# A helical minibinder against a Streptomyces RICIN domain-containing protein

The surface covered on this Streptomyces RICIN domain-containing protein is mostly loop, a mix of small hydrophobic side chains and exposed backbone, with several arginines nearby. Every structure and binding outcome here is computed, not measured.

Target: MATPKAVGKAGPRLDDYSRIFVNRITGNCLDHSLDKGLRSYAPNGLSYQRWTVHPYPDGTSELRNHATGACLDSDGSGLQGASCSKAATQKWVVTALADASAEIKSRTSGACLDDGDQGLRAVPCDGSNHQKWG

Starting binder: QTEYEKESRKFFDFLAKYNAAFDAGADPKELKKMMKELQKLHKRFRKKKKEYEKERRKEKKKKKKKQ

The two are predicted to dock like this:
Amino acid sequence: MATPKAVGKAGPRLDDYSRIFVNRITGNCLDHSLDKGLRSYAPNGLSYQRWTVHPYPDGTSELRNHATGACLDSDGSGLQGASCSKAATQKWVVTALADASAEIKSRTSGACLDDGDQGLRAVPCDGSNHQKWG
Amino acid sequence: QTEYEKESRKFFDFLAKYNAAFDAGADPKELKKMMKELQKLHKRFRKKKKEYEKERRKEKKKKKKKQ
């Protein structure tokens, strides 16, 4: 899938795409299941680690889990998979970086998805590899 | 460059190939084969990361002892 530049009348469309999101520090995947919840976990190729990214025109995206159908959600009290609702807590700015990774930032709090020794969290963005995915 | 940095580069370079193959609609059997290789590289990367962190802790202890 590509995100071409806008070119007048025949401007590009943003289509859904899917990814496994692998953290640059831990090498672990964003993973969701009903019995384990949202977590970082070693790559296993299963649909619990595959996410459909649905871009919106405002520059945010929904991240929906292939296995559970849940959306990545940060509601101020935590980080979880929740029933998809188009709520602002489920909107993320996914920014492609020069090293082919992505930053994943909450629209509501401005916090970045982060993985490390303390586990998967949404915390202030600091540009570190803990906050780079892919 | 450290062994950790070398293994990290190998892992993430291969991840990029996996993602590109996935985006190109590669055969599921090929993607499964690539995932096995990614898992192998993941284990090596994690091992070297742990060794690197252990060496850093030793360096900090030596610095403290010299005080």

The binder's first helix sets Phe11, Phe12 and Leu15 around target Val22, while its second runs past target Pro43 to the loop from Ile25 to Gly27. Each mutant is made from the current lead, initially this starting design, and compared with it.

## 1. F11I+K49R

With F11I+K49R, predicted binding is greatly weakened. Binder Phe11 rests on target Val22 and Gly27, whereas isoleucine only grazes Val22. Binder Arg49 likewise trades lysine's packing against target Ile25 for glancing contacts. Both sites loosen, so either mutation could be responsible, and neither is kept.

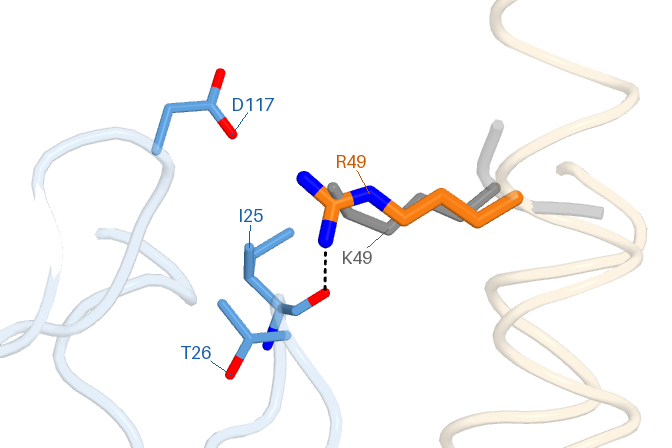
K49R, with the old side chain gray, the new one orange, and target Ile25, Thr26 and Asp117 blue. Only one of the repeated predictions is pictured each time, with dashes for its possible hydrogen bonds; the text counts only contacts that most of the models share.

## 2. F12A+H42M

It seems from the prediction that F12A+H42M is highly unfavorable to binding. Alanine removes the binder ring lying across target Val22, Asn23 and Arg24. Binder Met42 still packs, but cannot reproduce histidine's hydrogen bonds to target Asn28 and the Gly27 backbone. The whole binder shifts, and the pair is dropped.

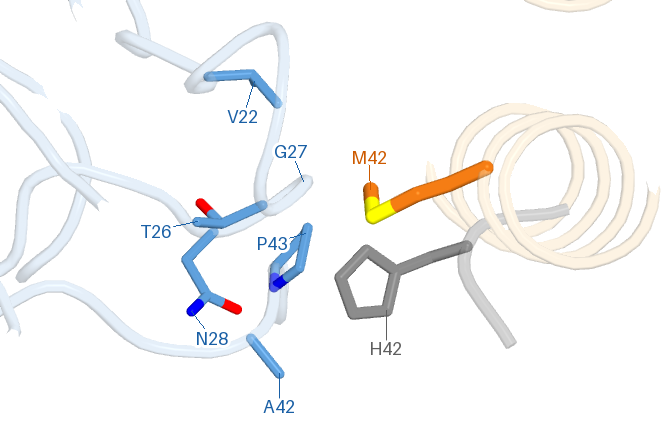
H42M among target Val22, Gly27, Asn28 and Pro43.

## 3. F12Y+Y18E

After F12Y+Y18E, predicted affinity roughly holds. Binder Tyr12 preserves aromatic packing and hydrogen-bonds to the target Asn23 backbone. Binder Glu18 exchanges packing on target Ile20 for a salt bridge with Arg50. Gains and losses may cancel, and the current lead stays.

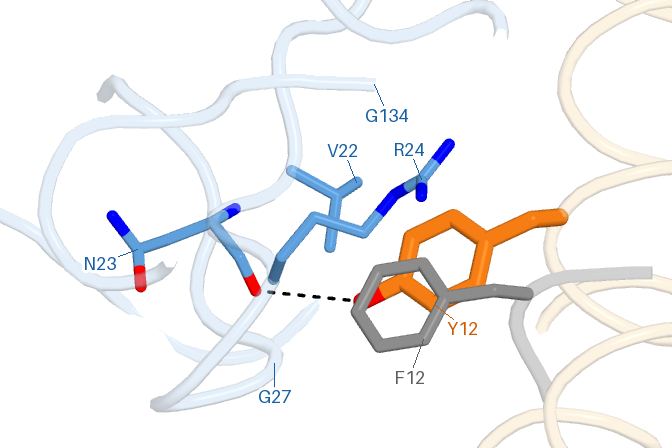
F12Y beside target Val22, Asn23, Arg24 and Gly134.

## 4. F11L+L38Y

Bearing F11L+L38Y, the binder is predicted to bind less strongly. Its Tyr38 settles against target Pro43, but its Leu11 makes no lasting contact. The new packing apparently fails to make up for the missing phenylalanine ring, and the mutant is set aside.

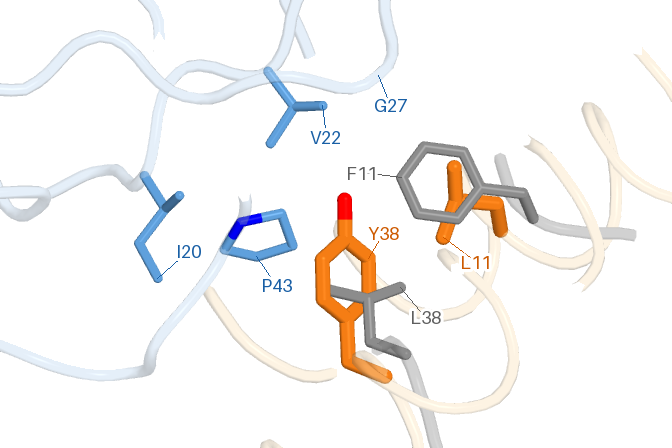
F11L+L38Y with target Ile20, Val22, Gly27 and Pro43.

## 5. L38M+Q39R

There is reason to expect that L38M+Q39R makes binding weaker. Binder position 38 is marginal before and after. Binder Arg39 loses glutamine's packing and backbone hydrogen bond at target Pro43, and binder His42 loses its bond to target Asn28. These losses plausibly account for the decline, and the current lead stands.

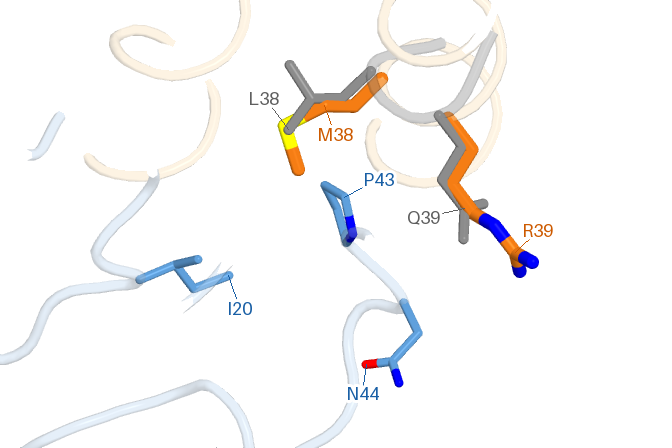
L38M+Q39R near target Ile20, Pro43 and Asn44.

## 6. D23L+Q39M

Next is D23L+Q39M, and the result is a tighter predicted binder than the current lead. Binder Met39 gives up the backbone hydrogen bond but lies along target Pro43 and Asn44, which may suit a flexible, nonpolar chain. Binder Leu23 loses aspartate's salt bridge to target Arg19, while binder Tyr18 gains a hydrogen bond to target Arg50. Some packing disappears elsewhere, so the contacts explain the gain only partly. Both mutations are carried forward.

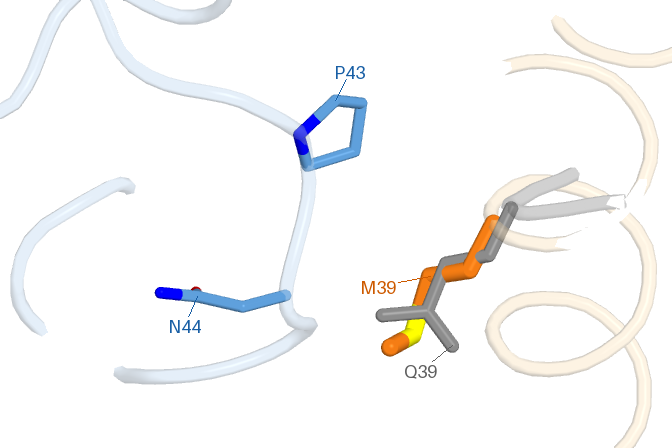
Q39M beside target Pro43 and Asn44.

## 7. L15R+N19L

For L15R+N19L, computed binding is essentially unchanged. Binder Arg15 retains contact with target Val22 and forms a salt bridge with Asp99, but approaches the like-charged target Arg24. Binder Leu19 adds packing on target Arg19 and Gly134. Repulsion and contacts lost elsewhere may offset these additions, and neither mutation is adopted.

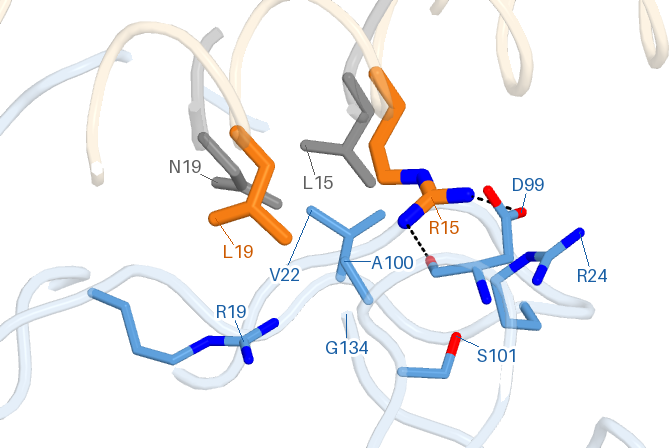
L15R+N19L with target Arg19, Val22, Arg24, Asp99 and Gly134.

## 8. L15V+F22L

Placed in the current lead, L15V+F22L appears favorable to predicted binding. Binder Val15 touches target Gly134 as well as Val22, and binder Leu22 reaches target Arg19 as well as Arg50. Between them, binder Asn19 now packs against target Arg19 and hydrogen-bonds to the Ile20 backbone. Smaller side chains may let the helix seat more closely, though their separate effects are unknown. This mutant becomes the current lead.

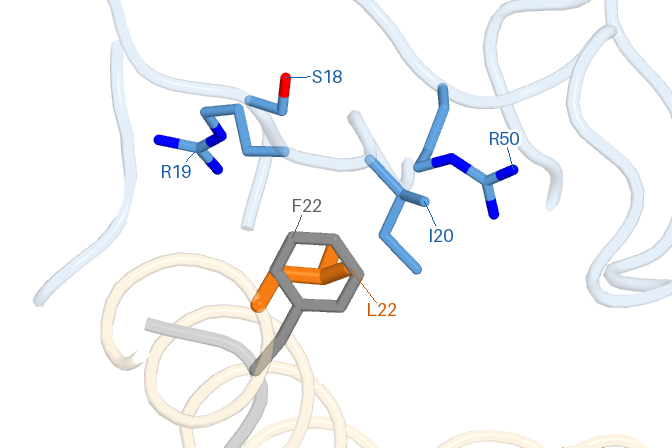
F22L among target Ser18, Arg19, Ile20 and Arg50.

## 9. F11M+F45I

As a result of F11M+F45I, modelled affinity decreases. Binder Met11 keeps target Gly27 but loses Val22, and binder Ile45 merely brushes the loop. Glycine leaves its backbone exposed, which probably favors the flat rings that both mutations remove. Neither is retained.

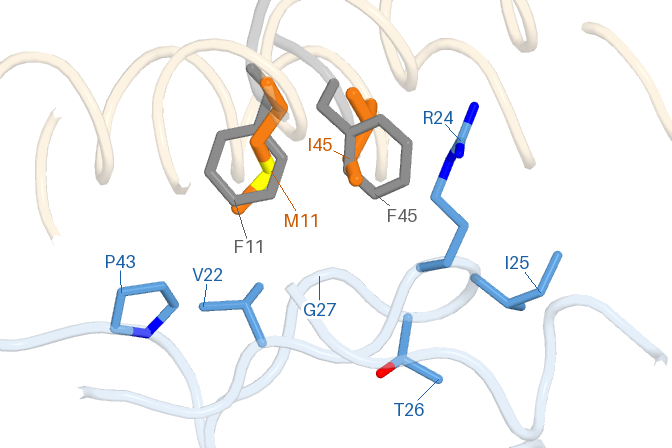
F11M+F45I near target Val22, Ile25, Thr26 and Gly27.

## 10. L23M+K32E

Carrying L23M+K32E, the binder is predicted to bind with much the same strength. In the current lead, binder Leu23 has come to rest on target Tyr17, and methionine extends that contact to Arg19 without evident benefit. Binder position 32 has no stable partner with either charge. The current lead stays.

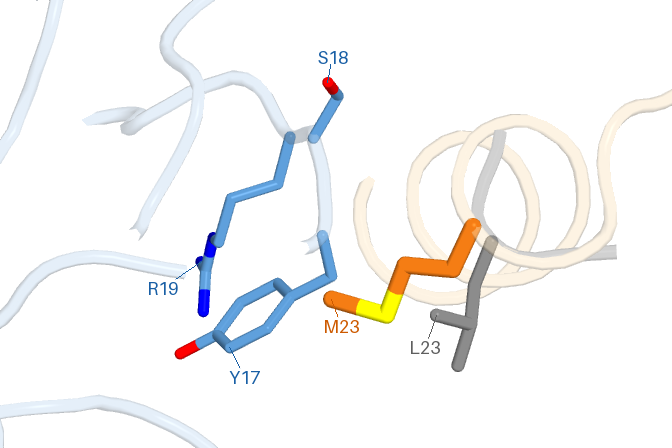
L23M beside target Tyr17, Ser18 and Arg19.

## 11. F11R+F45W

We can expect F11R+F45W to make binding weaker. Binder Trp45 spreads over target Ile25, Thr26 and Gly27, but binder Arg11 replaces ring packing with a hydrogen bond to the target Arg24 backbone. Binder Phe12 and His42 also lose contacts. Disruption around target Val22 is a plausible cause, although tryptophan may contribute, and both mutations are dropped.

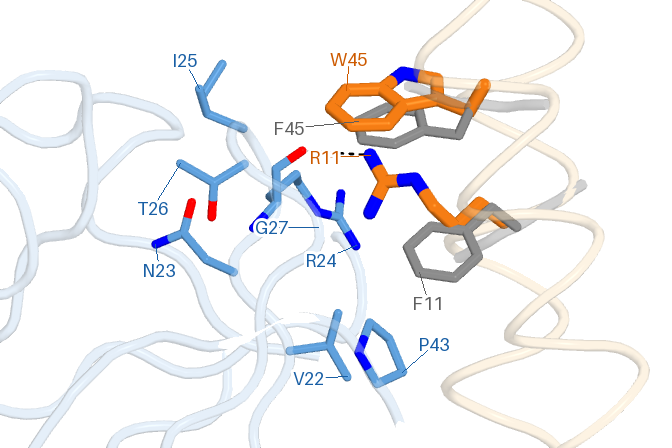
F11R+F45W with target Val22, Arg24, Ile25, Thr26 and Gly27.

## 12. L22N+K49N

The mutant L22N+K49N is modelled as a looser binder than the current lead. Binder Asn22 hydrogen-bonds to the target Ser18 backbone but abandons Arg19 and Arg50, whose long side chains offer leucine a packing surface. Binder Asn49 lets go of target Ile25. The polar contact seems a poor exchange, and the pair is discarded.

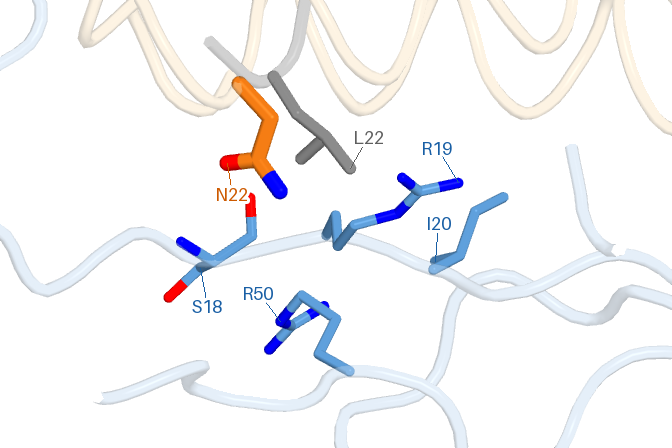
L22N near target Ser18, Arg19, Ile20 and Arg50.

## 13. L22N+K49Y

With L22N+K49Y, predicted binding is again weakened. Binder Asn22 behaves as before, and binder Tyr49 also fails to engage target Ile25. The shared L22N is a natural suspect, but both mutants remove the lysine too, so the cause remains unresolved. The current lead stands.

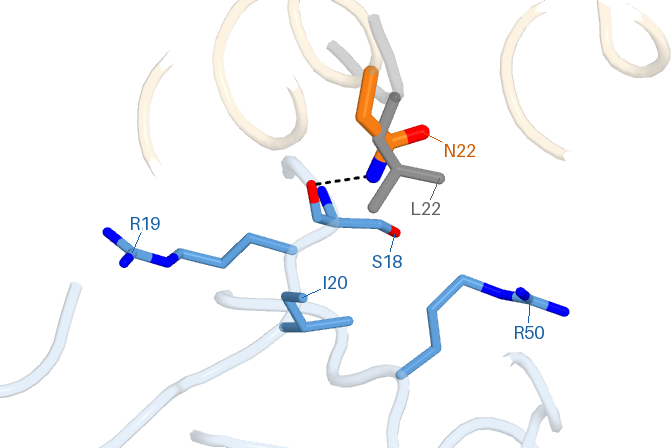
L22N in this mutant, with target Ser18, Arg19, Ile20 and Arg50.

## 14. R56M+K63H

It seems that R56M+K63H is inconsequential for predicted binding. Both positions lie far along the binder's second helix, and neither engages the target consistently before or after mutation. They are not carried forward.

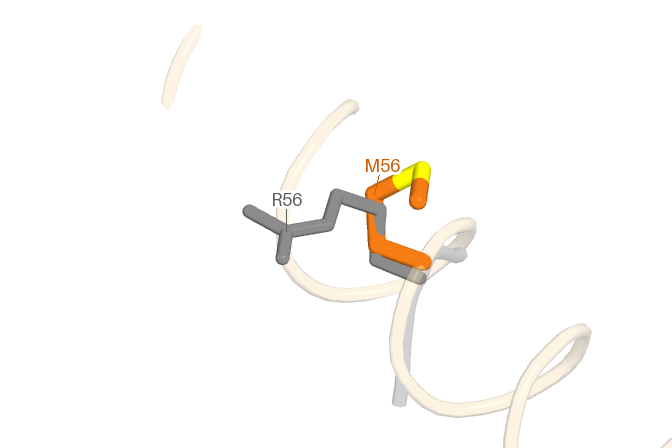
R56M, with no target residue near enough to draw.

## 15. F12H+F45Y

Following F12H+F45Y, computed affinity stays about level. Binder His12 packs less widely than phenylalanine but hydrogen-bonds to the target Arg24 backbone. Binder Tyr45 moves its packing from target Gly27 to Ile25 and bonds to the Arg24 and Ile25 backbone. Polar rings appear tolerated, perhaps because hydrogen bonding replaces lost packing, but the current lead remains.

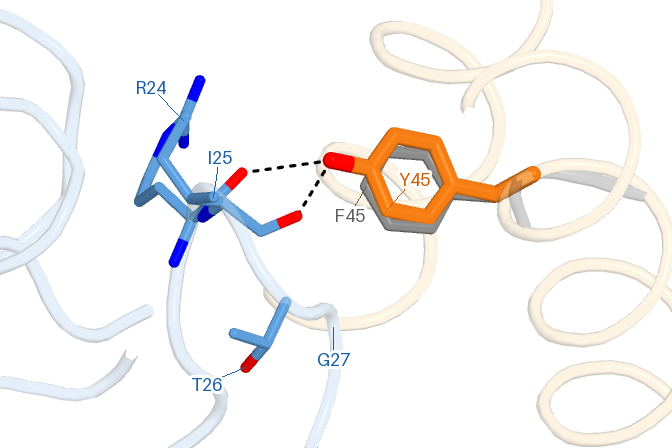
F45Y beside target Arg24, Ile25, Thr26 and Gly27.

## 16. N19W+K49I

Bearing N19W+K49I, the binder is predicted to bind far less strongly. Its Trp19 loses asparagine's hold on target Arg19 and the Ile20 backbone, and neighboring binder Val15 and Leu22 each lose packing. Tryptophan may be too bulky for this seat, though binder Ile49 also slackens against target Ile25. Both mutations are rejected.

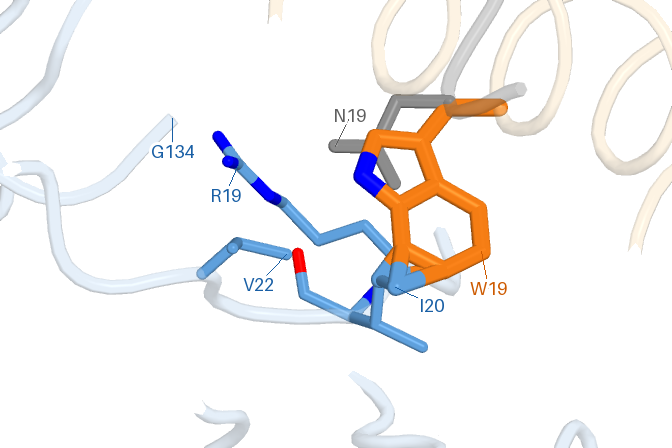
N19W with target Arg19, Ile20, Val22 and Gly134.

## 17. N19Q+L23I

The expectation for N19Q+L23I is binding neither appreciably stronger nor weaker. Binder Gln19 preserves the amide's bond to the target Ile20 backbone and also bonds to Gly134. Binder Ile23 contacts target Arg19 in place of Tyr17, and packing rearranges elsewhere. The conserved chemistry probably explains the tolerance, and the current lead stays.

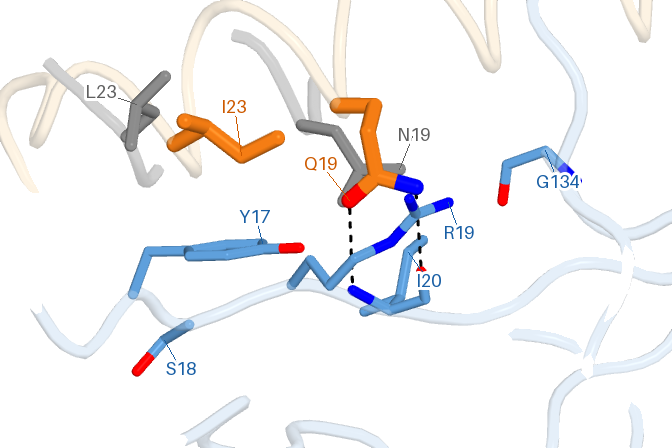
N19Q+L23I near target Tyr17, Arg19, Ile20 and Gly134.

## 18. N19K+F45W

Here the mutant is N19K+F45W, a looser predicted binder than the current lead. Binder Lys19 loses the backbone hydrogen bond and brings positive charge close to target Arg19, a likely penalty. Binder Trp45 again covers the loop, and again the bond from binder His42 to target Asn28 disappears, so it may share responsibility. Neither mutation is kept.

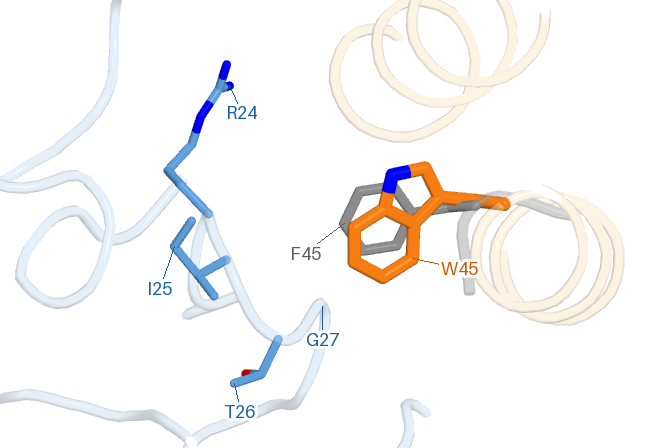
F45W beside target Arg24, Ile25, Thr26 and Gly27.

## What this target wants from a binder

The best design is mutant 8, carrying L15V+F22L+D23L+Q39M relative to the start. It is predicted to bind far better than the starting design, with a confidently modelled interface.

Final binder: QTEYEKESRKFFDFVAKYNAALLAGADPKELKKMMKELMKLHKRFRKKKKEYEKERRKEKKKKKKKQ

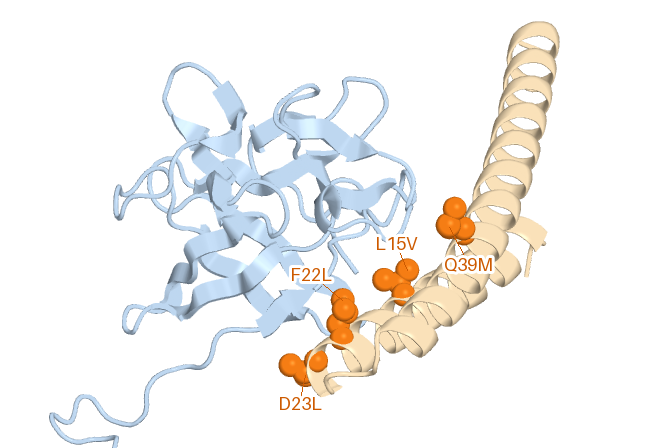
The final complex, with the target pale blue, the binder pale orange, and side chains that differ from the start as orange spheres.

The predictions favor aromatic rings over the target loop from Val22 to Gly27. Binder position 11 appears to want phenylalanine, since every mutant replacing it fares worse, although always alongside another mutation. Binder positions 12 and 45 accept polar rings, while mutants with alanine at 12, or isoleucine or tryptophan at 45, lose ground.

Around target Arg19 and Ile20, the predictions favor modest size: binder Val15 and Leu22 flanking an amide at 19 that can reach the backbone, with Tyr18 alongside and a nonpolar residue at 23. On the binder's second helix, they favor Met35 and Met39 over the target loop from Pro43 to Gly45, His42 hydrogen-bonded to target Gly27 and Asn28, Arg46 bonded to the target Thr26 backbone, and Lys49 against target Ile25.

With the caution that paired mutations require, the predictions argue against bulk or positive charge at binder position 19, asparagine at 22, arginine at 39, and replacing His42 or Lys49. Added hydrogen bonds and salt bridges bring no clear predicted gain here when they come at the expense of packing, unless other contacts improve with them.